# Swapping side chains on a nanobody against an anti-sigma factor antagonist

The target was a bacterial anti-sigma factor antagonist. Its site was mostly helical, with neighbouring loops, and mixed hydrophobic side chains with polar and charged ones. Every structure and binding effect described here was computed, not measured.

Target sequence: MELTHRRLNRVDLIEVIGRVDAASAPQLKQLIESIFADGRYRIVLDLSKLEYISSPGLRVLIEARKKARDWKITDLEGGDVRIANLPPRIKEVFDLTGFSSLFEIYGDTVEAVGSF

Starting nanobody: EVQLVESGGGLVQPGGSLTLSCAASGSPISRYTMAWYRQAPGKKRELVAEINRLREIYYMDSVKGRFTISRDNAKNSVYLQMNSLRAEDTAVYYCAAIRFYAGGEMTDHWGQGTLVTVSS

Backbone model:
């Protein structure tokens, strides 16, 4: 698994590349937590190059969304974790797990970043 | 609530084979991502293999090509075929069922474990 991180003015953009499994999921969690530690809570995950996500990886996403949306943590500024470029195979997983209704999903990173 | 019972563990020589079985009751496994975890003494529990509801499969690197996970939703059972066993495969093996609910809740259910010992 490889991660890239771009800090934009109001949004942090993370590109997730390859496989998010039990071995790699902690690295993604750690990056997201470092963004939260900087007081930033608007995250776009670019999943265009995501090949697989395991249940530990899905847990990282759902916990990150909960924290980003928690007004007690975000000091009423509000936040979210939003998805760009969801591959068809990963979308099938999102549909079956209910993630499609939990996350805002956009066709590209420009739309996802602009949604904030 | 799903209940999971593992079986098929035992003592085997290096290079040998075992089939682990996980029998589920109380809920159909078709609703779950199913997984095998293992824990050796003094080590963290690690994900060995996972098969989701779309039958996409994950294996940890050290077991690829040696282990095969499968699910039989009609029999409400999950299997782990373990071939070419090595001493480092010695651990308690746990079956796990993972379910996602509307509203973002995620639950894990675990069996009691079955011991696999690989020793000459």

Residues are numbered sequentially along each chain, not by an antibody scheme. Each variant was built from and compared with the parent, the best design up to that point.

## 1. E50I and G104W

Pairing E50I in CDR2 with G104W in CDR3 brought a large predicted loss. E50 had hydrogen-bonded to the target's Y52 and S55, including the S55 backbone, and rested against S54. G104 had only grazed target I62, K66 and L102. The variant had no reliable pose, and the two swaps' effects could not be separated.

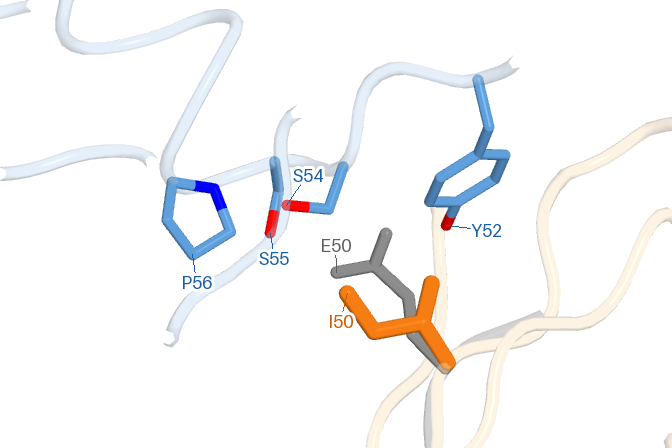
E50I laid onto the parent's pose, with the old side chain gray, the new one orange, and target Y52, S54, S55 and P56 blue. These views use one predicted model apiece and draw its polar contacts as dashes; some don't hold up in repeat predictions, and the text doesn't count them.

## 2. E50S

E50S alone caused a large predicted loss. Serine can form hydrogen bonds, but was probably too short to reach target Y52 and S55 as glutamate had. The nanobody could not be placed with confidence.

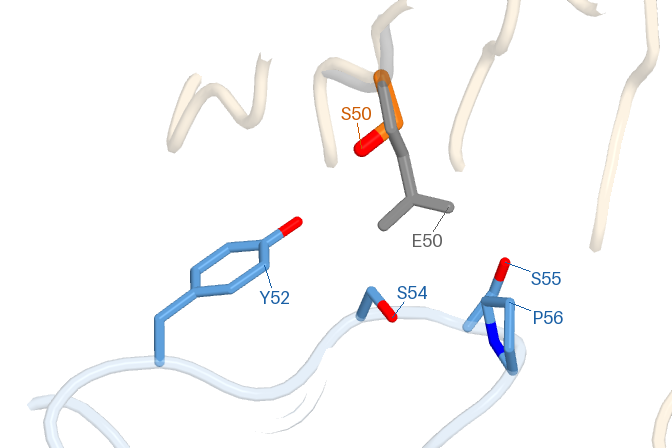
E50S laid onto the parent's pose, beside target Y52, S54, S55 and P56.

## 3. E56R and I98L

With E56R in CDR2 and I98L in CDR3, the result was a predicted loss. Position 56 traded a salt bridge with target R89 for one with E92, while position 98 stayed marginal. Elsewhere, binder N52 and D61 gained contacts, but L47 left target A22 and L54 left target E92. A positive charge near R89 may have hurt, though neither swap was tested alone.

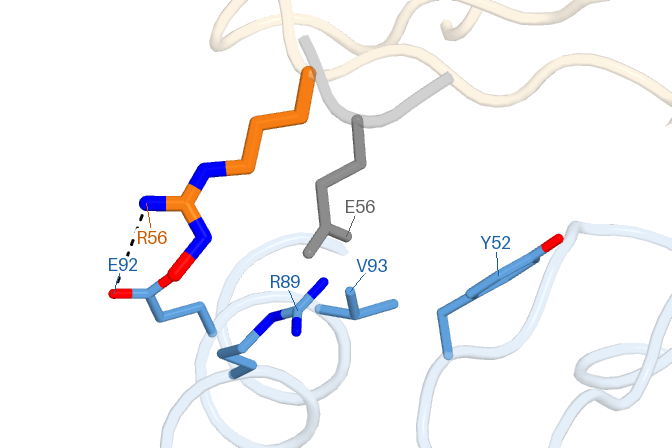
E56R with target Y52, R89, E92 and V93.

## 4. E50F

The swap E50F produced a large predicted loss, with no dependable pose. Phenylalanine's ring cannot replace the hydrogen bonds to target Y52 and S55. Taken with isoleucine and serine, it suggested that this position needed both reach and a polar tip.

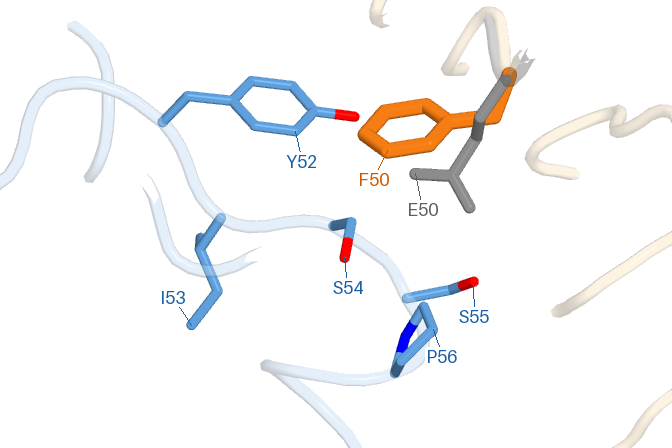
E50F laid onto the parent's pose, alongside target Y52 through P56.

## 5. L54V and M106Y

Combining L54V in CDR2 with M106Y in CDR3 left the prediction about level. The shorter V54 kept its contact with target L96 but lost E92. Y106 stayed against target R59, exchanged S55 for I62, and hydrogen-bonded to E63. These changes may have offset each other, and neither swap was kept.

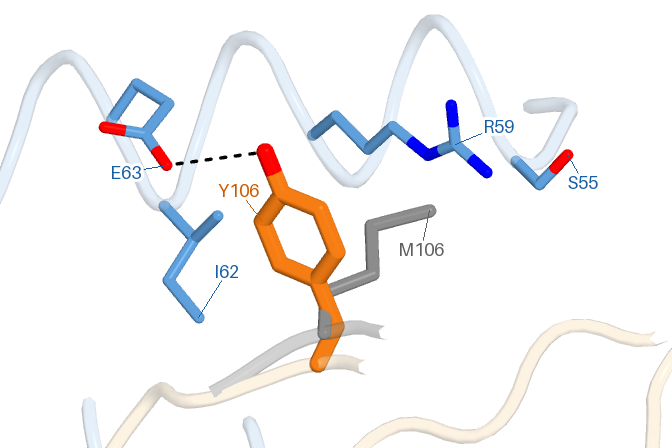
M106Y with target S55, R59, I62 and E63.

## 6. F100H

In CDR3, F100H led to a large predicted loss. Phenylalanine had nestled against target L58, T97 and F99, a largely hydrophobic patch. The smaller, more polar histidine probably suited it poorly, and the variant's placement was uncertain.

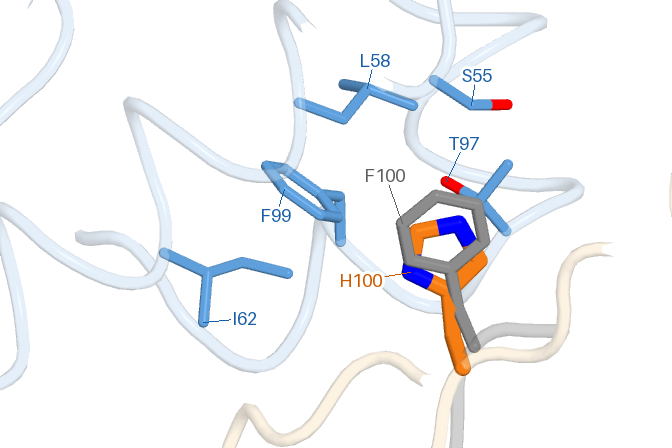
F100H with target S55, L58, I62, T97 and F99.

## 7. F100L

F100L also registered a large predicted loss and yielded no trustworthy pose. Leucine is hydrophobic, so greasiness alone seemed insufficient. The target patch of L58, T97 and F99 apparently favored a broad, nonpolar ring.

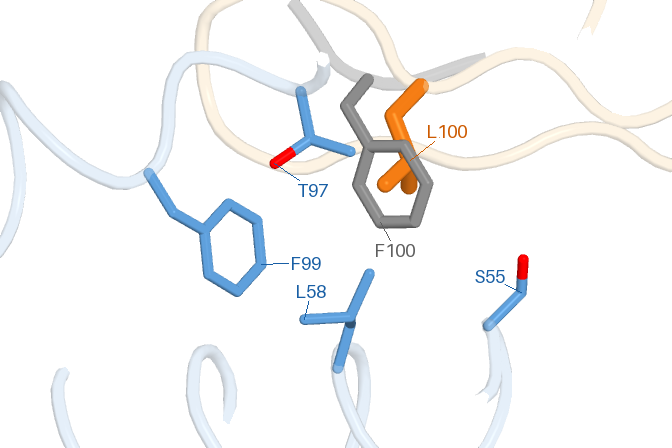
F100L with target S55, L58, T97 and F99.

## 8. E56Y and E105S

Together, E56Y in CDR2 and E105S in CDR3 made little predicted difference, and the parent stayed. Their respective salt bridges to target R89 and K66 disappeared. S105 found no lasting partner, but Y56 hydrogen-bonded to target E92 and leaned on V93, perhaps compensating.

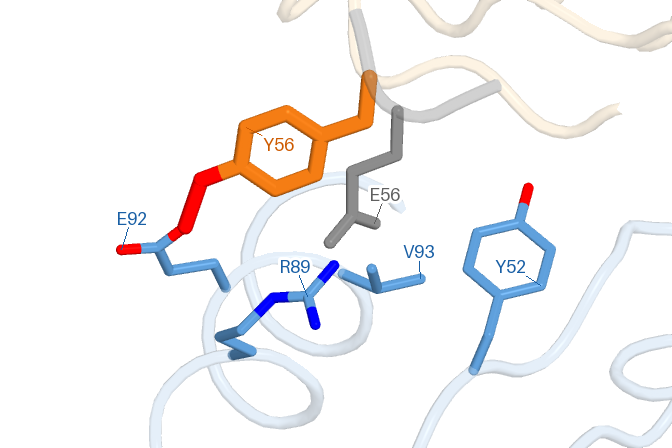
E56Y with target Y52, R89, E92 and V93.

## 9. Y58N

The CDR2 swap Y58N gave a predicted gain and was carried forward. Tyrosine had lain against target D21 and Y52. Asparagine kept the Y52 contact and added a hydrogen bond to target R19, while binder E56 also settled against Y52. These new contacts plausibly outweighed the lost ring.

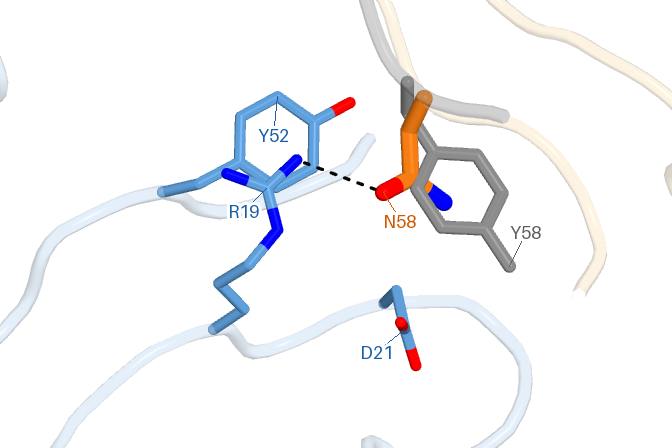
Y58N with target R19, D21 and Y52.

## 10. M106L

On the new parent, M106L came out as a large predicted loss. Methionine had touched target S55 and R59, whereas leucine kept only R59. That small difference did not explain the size of the drop.

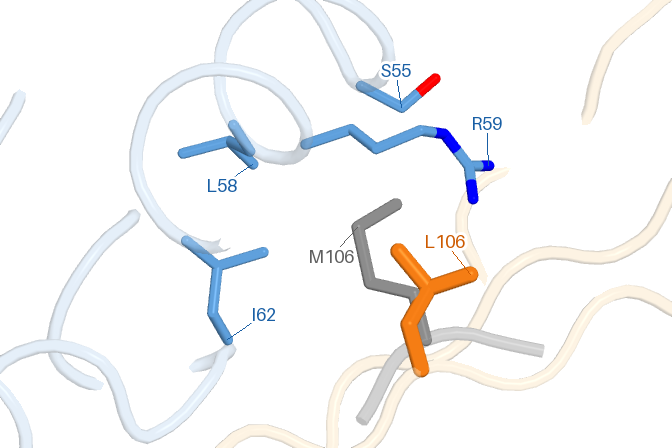
M106L with target S55, L58, R59 and I62.

## 11. M106V

M106V delivered a predicted gain and joined the parent. Valine gave up methionine's packing against target S55 and R59, and only brushed R59 and I62. Binder F100, however, now reached R59. The smaller side chain may have made room, although that contact had also appeared in the neutral variant containing Y106.

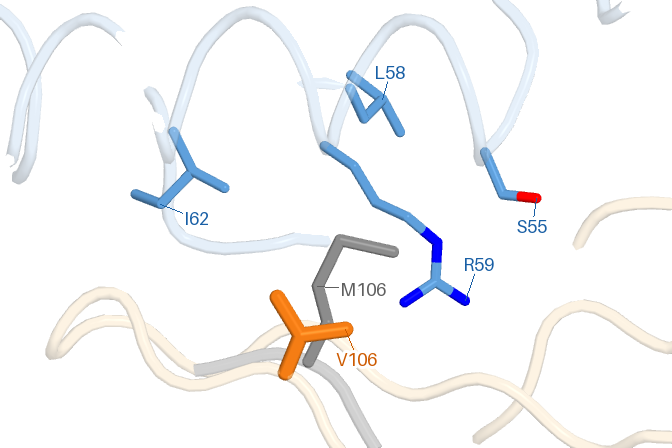
M106V with target S55, L58, R59 and I62.

## 12. V106D

For V106D, the prediction was a large loss. Aspartate turned a glancing contact with target R59 into a salt bridge, but binder L54, E56 and F100 lost their packing against target V93, Y52 and S55, respectively. The new charge pair may have come at the expense of the wider fit.

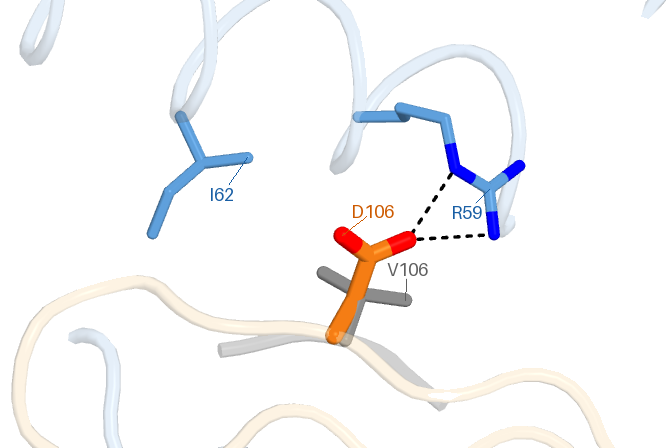
V106D with target R59 and I62.

## 13. T33S

T33S, in CDR1, was predicted to be roughly neutral and was not retained. Threonine had skimmed target S55, and serine hydrogen-bonded to it, while binder E50 shifted its packing from target S54 to S55. The extra bond brought no evident benefit.

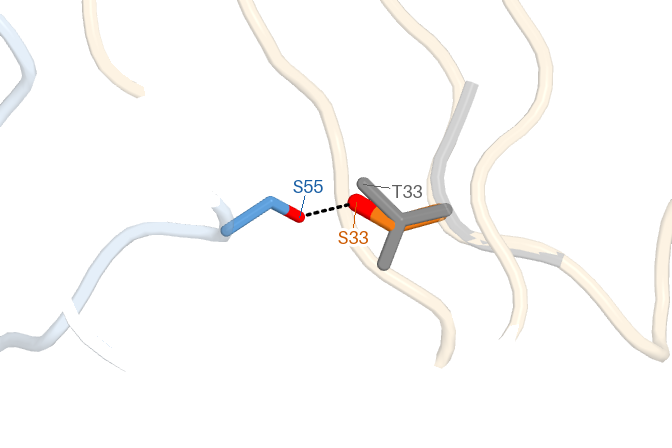
T33S with target S55.

## 14. G103T

The CDR3 swap G103T earned a predicted gain and entered the parent. Both glycine and threonine made only faint contact with target L102, so contacts did not explain the result. Threonine might have restricted the loop's flexibility.

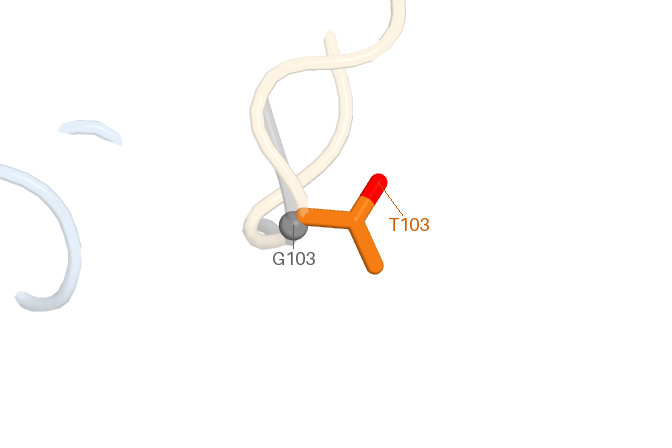
G103T, with no target residue near enough to be drawn.

## 15. N58W

After N58W, the prediction was essentially unchanged, so asparagine stayed. Tryptophan replaced the hydrogen bond to target R19 with one to D21 and spread across D21, A22 and Y52. Small size alone therefore seemed unlikely to explain asparagine's advantage over tyrosine. What asparagine and tryptophan shared was a hydrogen bond to this target loop.

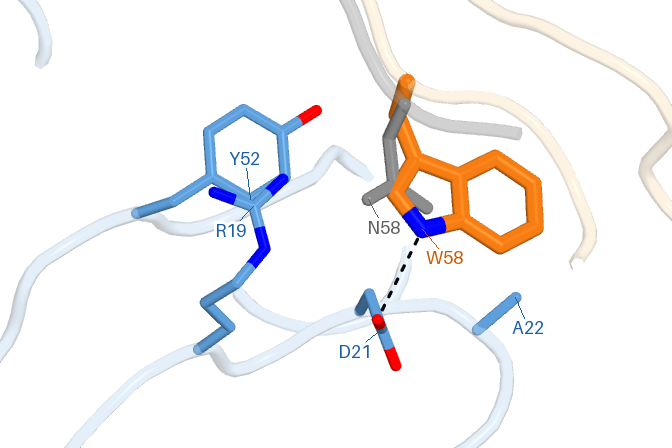
N58W with target R19, D21, A22 and Y52.

## 16. R53W

R53W, in CDR2, resulted in a predicted loss. Arginine had lain against target L96 and hydrogen-bonded to its backbone. Tryptophan covered target V93, L96 and T97 but lacked that bond, and binder L54 lost touch with V93. The broader packing apparently did not repay those costs.

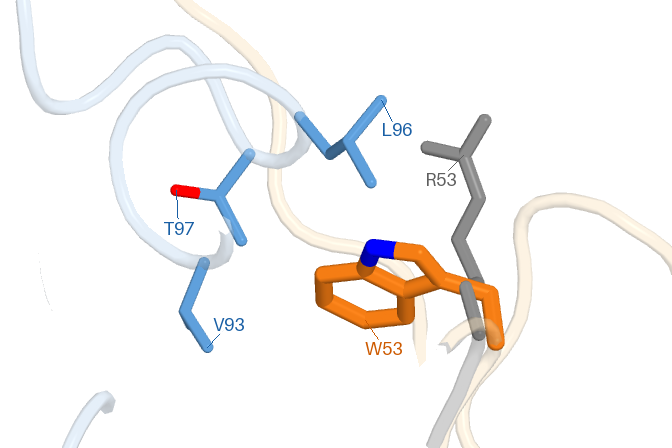
R53W with target V93, L96 and T97.

## 17. R31L and T33I

The CDR1 pair R31L and T33I scored a predicted gain, and both were kept. Position 31 had no steady target partner before or after. I33 packed against target S55, which threonine had not consistently done, and binder E50 added packing there too. A snugger fit around S55 was a plausible cause, but neither swap was isolated.

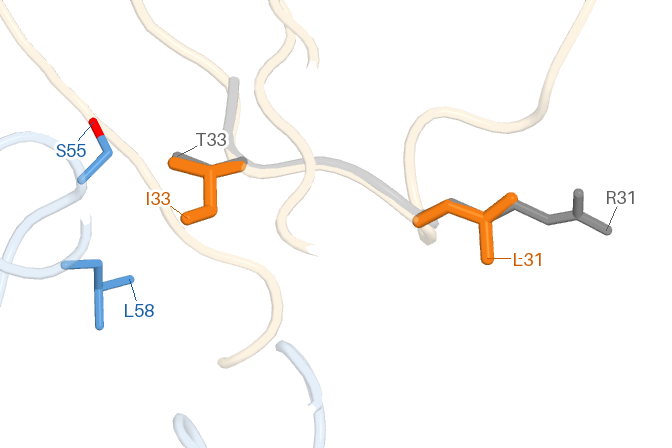
T33I and R31L with target S55 and L58.

## The final design

Variant 17 was the best overall, carrying R31L, T33I, Y58N, G103T and M106V. It showed a large predicted gain over the start and a confidently modelled interface.

Final nanobody: EVQLVESGGGLVQPGGSLTLSCAASGSPISLYIMAWYRQAPGKKRELVAEINRLREINYMDSVKGRFTISRDNAKNSVYLQMNSLRAEDTAVYYCAAIRFYATGEVTDHWGQGTLVTVSS

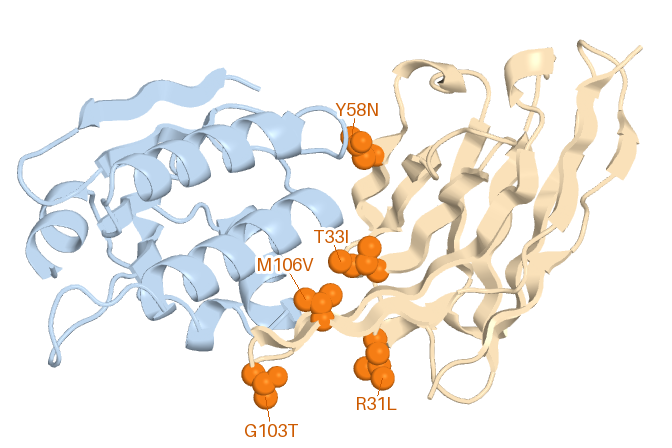
The whole final complex, with the target pale blue, the binder pale orange, and side chains that differ from the start as orange spheres.

## What this target wants from a binder

The predictions favored two anchors: glutamate at binder position 50, hydrogen-bonding to target Y52 and S55, and phenylalanine at 100, covering target L58, T97 and F99. Every variant replacing either suffered a large predicted loss.

Around them, the predictions preferred arginine over tryptophan at 53, where it reached the target's L96 backbone, and a side chain at 58 that hydrogen-bonded to target R19 or D21. They also favored valine at 106, threonine at 103, and leucine at 31 paired with isoleucine at 33. Binder L47 against target A22 and P56, and the salt bridge from D108 to target R59, appeared in both the starting and final models but were never tested.

The predictions argued against shortening E50 or making it hydrophobic, against histidine or leucine at 100, against leucine or aspartate at 106, and against combining E56R with I98L. An added salt bridge or hydrogen bond did not guarantee a predicted gain, especially when packing elsewhere was lost.